Biochemist: The target is heat shock protein HslJ from Pseudomonadota: MRRSTALSLALATTLACAAGAARSAETISGGEWLVIAQDGVRVSYEASFAIDADGQISGKAPCNRYFGPNQAELPALALTAIASTRMACDRMADEHAYLTALGAMTGAEIRGETLVLTGPDDSSLEFSRDPGSKSLVCDTCGG

The starting nanobody, numbered sequentially along its chain, is: EVQLVESGGGVVQPGGSLRLSCVASRILSDDSIMAWYRQTPGNQRDWLATIQSDGTTIYADSVKGRFTVSRDNAKNTVYLQMNSLRPEDTALYYCRDDINSYWGQGTLVTVSS

Structural biologist: The structures and effects we discuss come from a prediction model, and real binding may differ.

Biochemist: The first step changes the binder's serine 32 to tryptophan, in CDR1. What happens?

Structural biologist: The modelled interaction gets stronger, and this becomes the current lead. Neither Ser32 nor Trp32 keeps a steady contact with the target, so the contacts don't explain the gain.

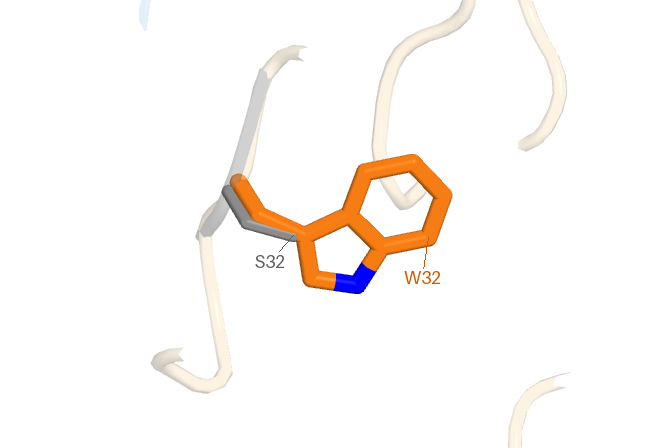
Serine 32 to tryptophan, with no target residue near enough to draw; close-ups show old side chains in gray, new ones in orange and target residues in blue. Only one of the repeated predictions is pictured each time, with dashes for its possible hydrogen bonds; some don't hold up in repeat predictions, and the text doesn't count them.

Biochemist: What about isoleucine 33 to threonine in CDR1, with isoleucine 58 to leucine in CDR2?

Structural biologist: The modelled interaction gets much weaker, with no reliable pose, so both are dropped. Ile33 rests against the target's Phe67, Ala83 and Ser84, and Ile58 against its Ala81. A smaller, more polar threonine may cover that largely nonpolar patch poorly, but the two mutations can't be separated.

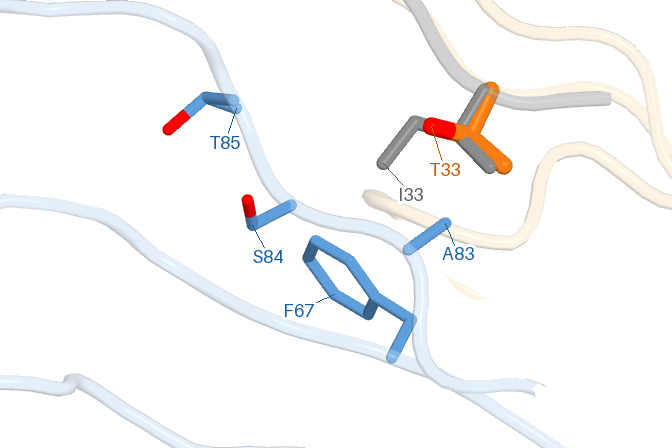
Isoleucine 33 to threonine, overlaid on the earlier pose, with target Phe67, Ala83, Ser84 and Thr85.

Biochemist: And isoleucine 99 to tyrosine, in CDR3?

Structural biologist: That greatly weakens the modelled interaction, and the lead stays. Ile99 lies against the target's Phe67 and Thr85, while its backbone hydrogen-bonds to Arg65. The variant can't be placed with confidence; perhaps the ring is too bulky for that space.

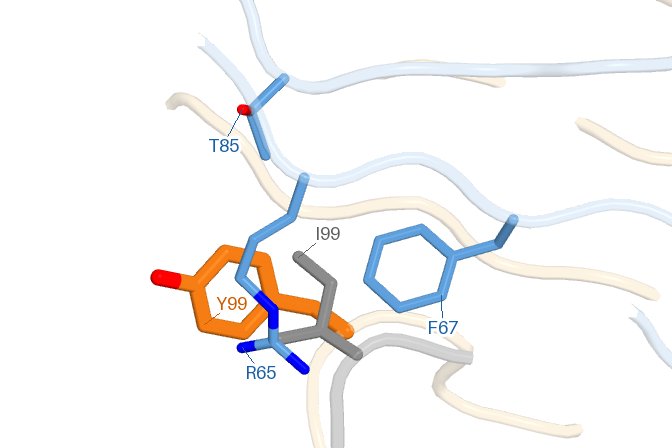
Isoleucine 99 to tyrosine, with target Arg65, Phe67 and Thr85.

Biochemist: Next door, how does aspartate 98 to lysine fare?

Structural biologist: The modelled interaction is far weaker, so Asp98 stays. It hydrogen-bonds to the target's Gln56 and touches Phe67, whereas lysine yields no dependable pose. A long, positively charged side chain may be hard to accommodate here.

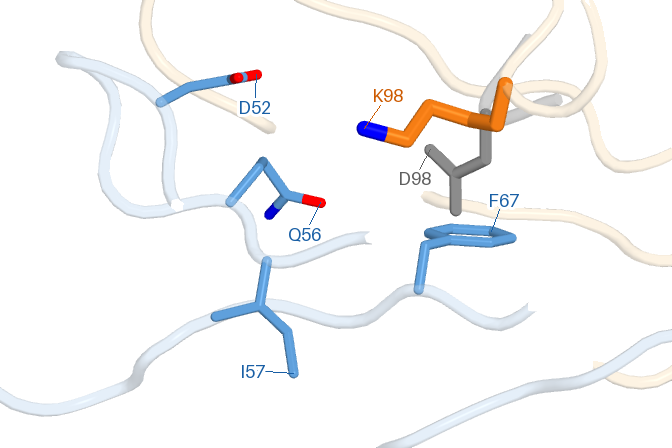
Aspartate 98 to lysine, with target Asp52, Gln56, Ile57 and Phe67.

Biochemist: Back in CDR1, what does aspartate 31 to serine do?

Structural biologist: It makes the modelled interaction weaker and isn't kept. Asp31 sits against the target's Thr85 and hydrogen-bonds to the backbone of Arg86. Ser31 only grazes Thr85, and is probably too short to make that bond.

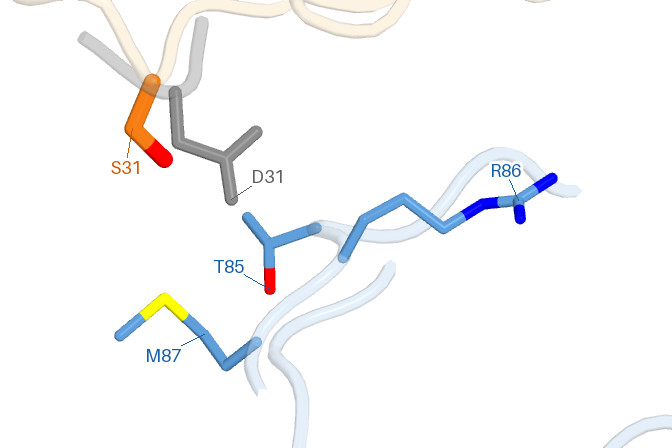
Aspartate 31 to serine, with target Thr85, Arg86 and Met87.

Biochemist: Now isoleucine 58 to tyrosine?

Structural biologist: The modelled interaction strengthens, and Tyr58 joins Trp32 in the current lead. In the previous lead, Ile58 touches just the target's Ala81. Tyrosine lies along Ala81, Ile82 and Ala83, and hydrogen-bonds to the Ile82 backbone. Small alanines plausibly leave room for a broad ring and keep the backbone accessible.

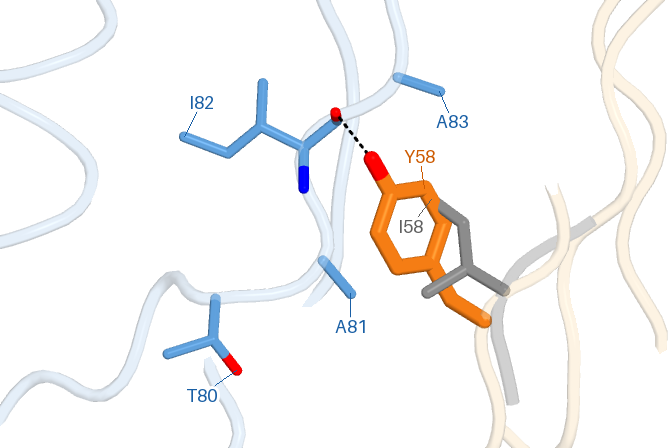
Isoleucine 58 to tyrosine, with target Thr80, Ala81, Ile82 and Ala83.

Biochemist: Suppose we change tyrosine 58 to leucine and aspartate 98 to glutamine.

Structural biologist: Then the modelled interaction gets weaker, and neither goes forward. Leu58 keeps the target's Ala81 but loses Ile82, Ala83 and the hydrogen bond. Gln98 touches Phe67 as aspartate does. The contacts point toward position 58, though this pair doesn't isolate it.

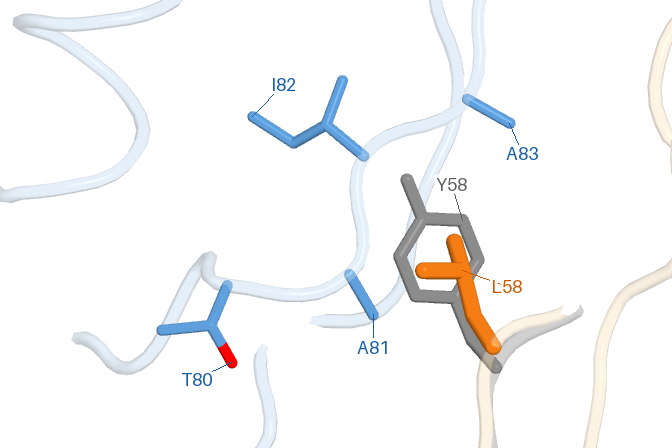
Tyrosine 58 to leucine, with target Thr80, Ala81, Ile82 and Ala83.

Biochemist: How about threonine 56 to isoleucine in CDR2, with aspartate 98 to valine?

Structural biologist: Together they give a stronger modelled interaction, and both enter the current lead. The binder's position 56 has no lasting target contact before or after. Val98 meets the target's Phe67, and a nonpolar side chain may suit that ring better than aspartate. In the framework, the binder's Gln44 gains a hydrogen bond to the target's Asp54, while Arg45 loses its salt bridge to that residue. Neither mutation can take the credit alone.

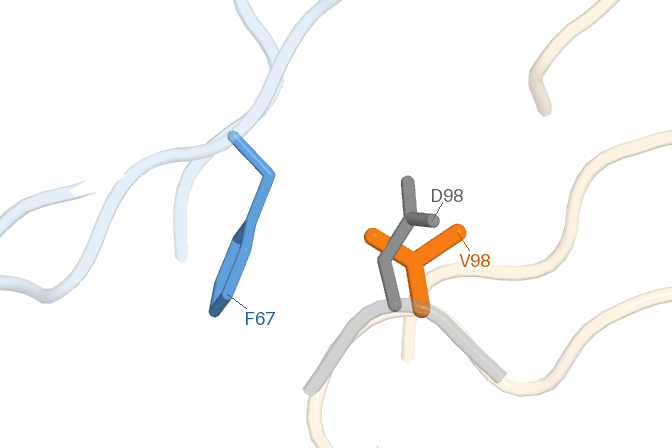
Aspartate 98 to valine, with target Phe67.

Biochemist: What comes of tyrosine 59 to alanine, in CDR2?

Structural biologist: The modelled interaction is essentially unchanged, so the lead keeps Tyr59. It only brushes the target's Gln71, and alanine has no steady contact, which suggests this ring contributes little. The binder's Ile99 also loses touch with the target's Thr85, at no evident cost.

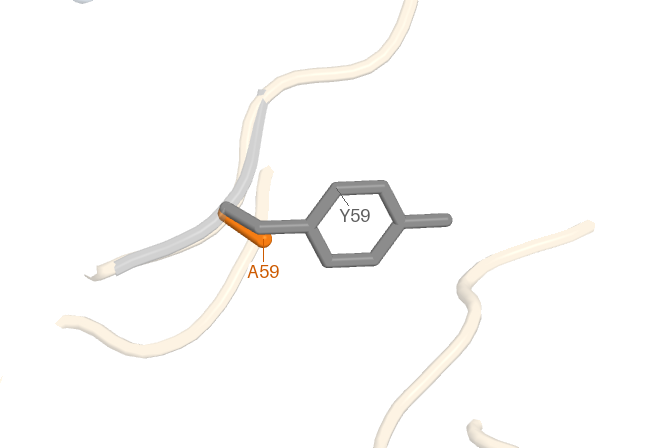
Tyrosine 59 to alanine, with the old binder overlaid on the new pose and no target residue near enough to draw.

Biochemist: And tyrosine 58 to aspartate?

Structural biologist: A much weaker modelled interaction results, with no trustworthy pose, and Tyr58 remains. Aspartate removes the ring that covers the target's Ala81 through Ala83, and presumably brings a charge to a surface with little to compensate it.

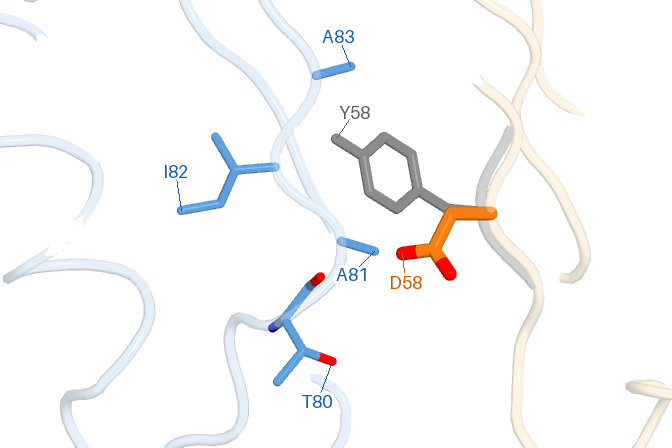
Tyrosine 58 to aspartate, overlaid on the earlier pose, with target Thr80, Ala81, Ile82 and Ala83.

Biochemist: Within CDR2, what if we pair glutamine 52 to tyrosine with tyrosine 58 to isoleucine?

Structural biologist: The modelled interaction weakens sharply, and we keep neither. The variant's placement is uncertain. In the lead, Gln52 touches the target's Ala83 and hydrogen-bonds to the Ser84 backbone, which a rigid ring might not manage. Ile58 is compatible with a pose in earlier designs, casting suspicion on Tyr52, but giving up Tyr58 probably costs something too.

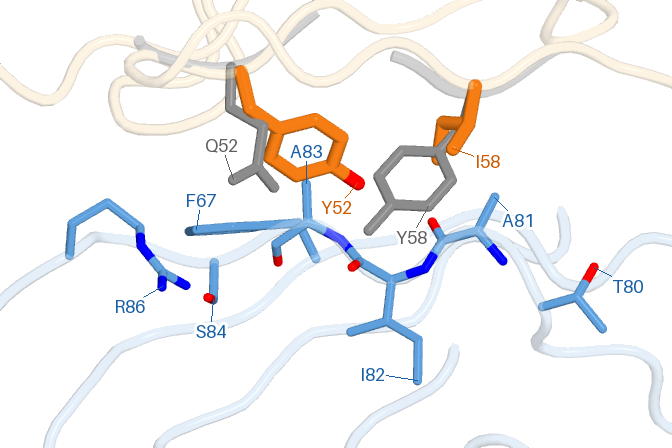
Glutamine 52 to tyrosine and tyrosine 58 to isoleucine, overlaid on the earlier pose, with target Phe67, Thr80 through Ser84, and Arg86.

Biochemist: In CDR3, what is the effect of arginine 96 to glutamate?

Structural biologist: The modelled interaction becomes far weaker, with no convincing pose, so Arg96 stays. It makes only a glancing contact with the target's Gln56, too little to explain this. Reversing the charge might disturb the binder's own loop or repel nearby acidic target residues.

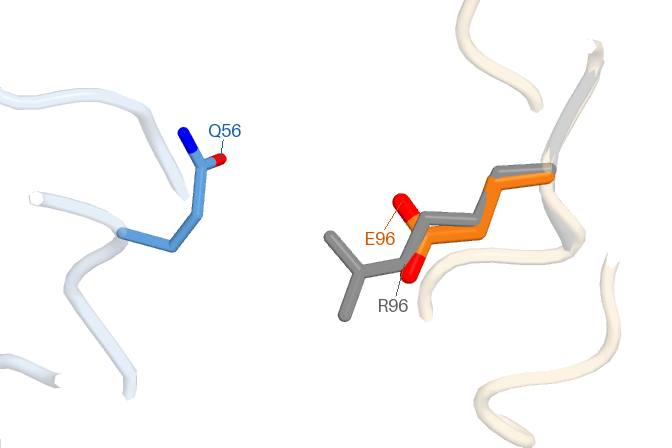
Arginine 96 to glutamate, overlaid on the earlier pose, with target Gln56.

Biochemist: And valine 98 to leucine?

Structural biologist: The modelled interaction holds about level, and the lead retains Val98. Both side chains rest on the target's Phe67, so the extra carbon seems to be tolerated without adding anything.

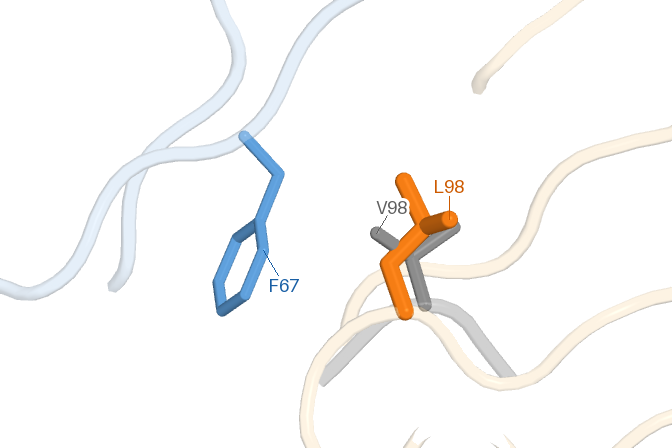
Valine 98 to leucine, with target Phe67.

Biochemist: What about tyrosine 58 to asparagine, alongside isoleucine 99 to valine?

Structural biologist: The pair weakens the modelled interaction and is set aside. Asn58 reaches only the target's Ala81 and lacks the bond to Ile82. Val99 keeps the backbone bond to Arg65 and the Phe67 contact, but loses Thr85. The binder's Gln44 also loses its bond to the target's Asp54. Both side chains shrink, and either could contribute.

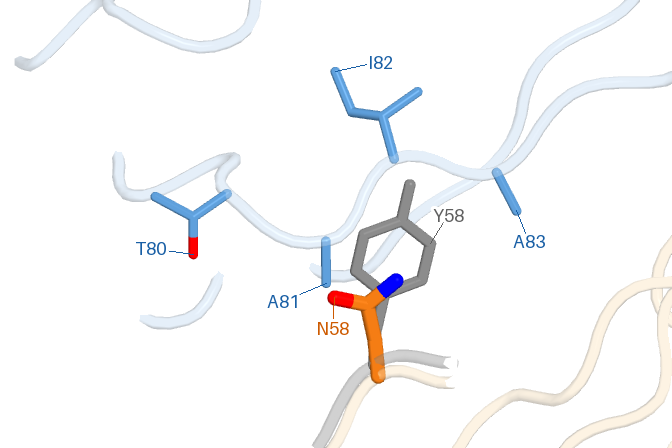
Tyrosine 58 to asparagine, with target Thr80, Ala81, Ile82 and Ala83.

Biochemist: And isoleucine 33 to methionine, with tyrosine 58 to aspartate?

Structural biologist: The modelled interaction gets much weaker, no pose is reliable, and the lead stands. The mutations replace Ile33 against the target's Phe67, Ala83 and Ser84, and Tyr58 along Ala81 through Ala83. Asp58 alone already has this effect, so we learn little about methionine.

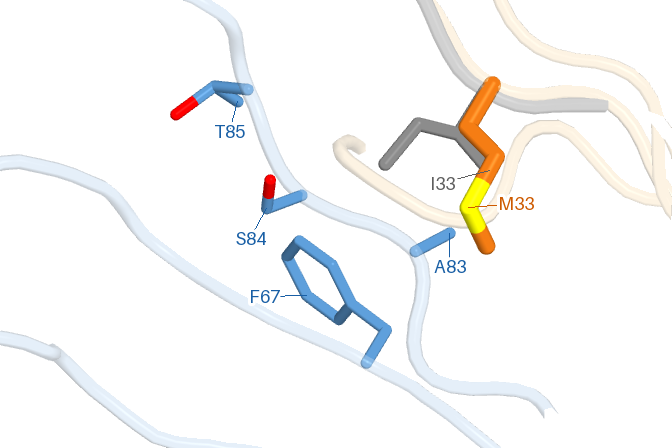
Isoleucine 33 to methionine, overlaid on the earlier pose, with target Phe67, Ala83, Ser84 and Thr85.

Biochemist: Which design comes out best overall?

Structural biologist: The one carrying Trp32, Ile56, Tyr58 and Val98. Its modelled interaction is much stronger than the starting nanobody's, and its interface is confidently predicted. Its sequence is: EVQLVESGGGVVQPGGSLRLSCVASRILSDDWIMAWYRQTPGNQRDWLATIQSDGITYYADSVKGRFTVSRDNAKNTVYLQMNSLRPEDTALYYCRDVINSYWGQGTLVTVSS

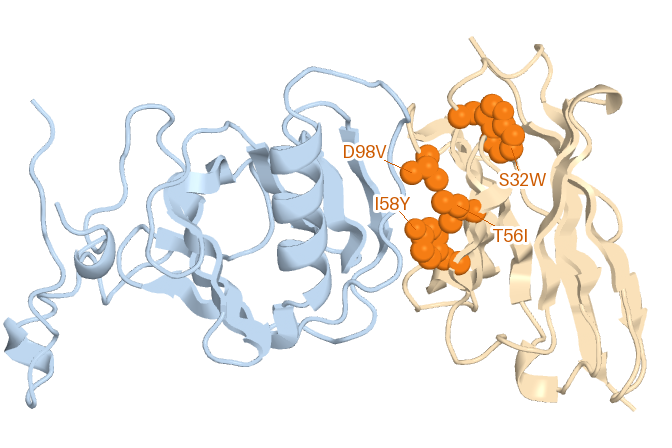
The whole final complex, with the target in pale blue, the binder in pale orange and side chains that differ from the start as orange spheres.

Biochemist: So what does this target want from a binder?

Structural biologist: The predictions favor nonpolar side chains around the target's Phe67: isoleucines at binder positions 33 and 99, and valine or leucine at 98. Along the target's Ala81 to Arg86 loop, they favor packing combined with hydrogen bonds to its backbone, supplied by the binder's Tyr58, Gln52 and Asp31.

The binder's Asp54 adds a salt bridge to the target's Arg86. In the framework, Trp47 covers the target's Pro69, Gln71 and Ala81, Tyr37 bonds to its Gln56, and Gln44 to its Ala53 and Asp54, though none of these binder positions is varied here. Trp32 and Arg96 are favored for reasons the contacts leave open, while Ile56 comes only paired with Val98.

On the binder, the predictions argue against aspartate at 58, glutamate at 96, lysine at 98, tyrosine at 99 and serine at 31. Threonine at 33 and tyrosine at 52 are also suspect, though each appears only alongside another mutation.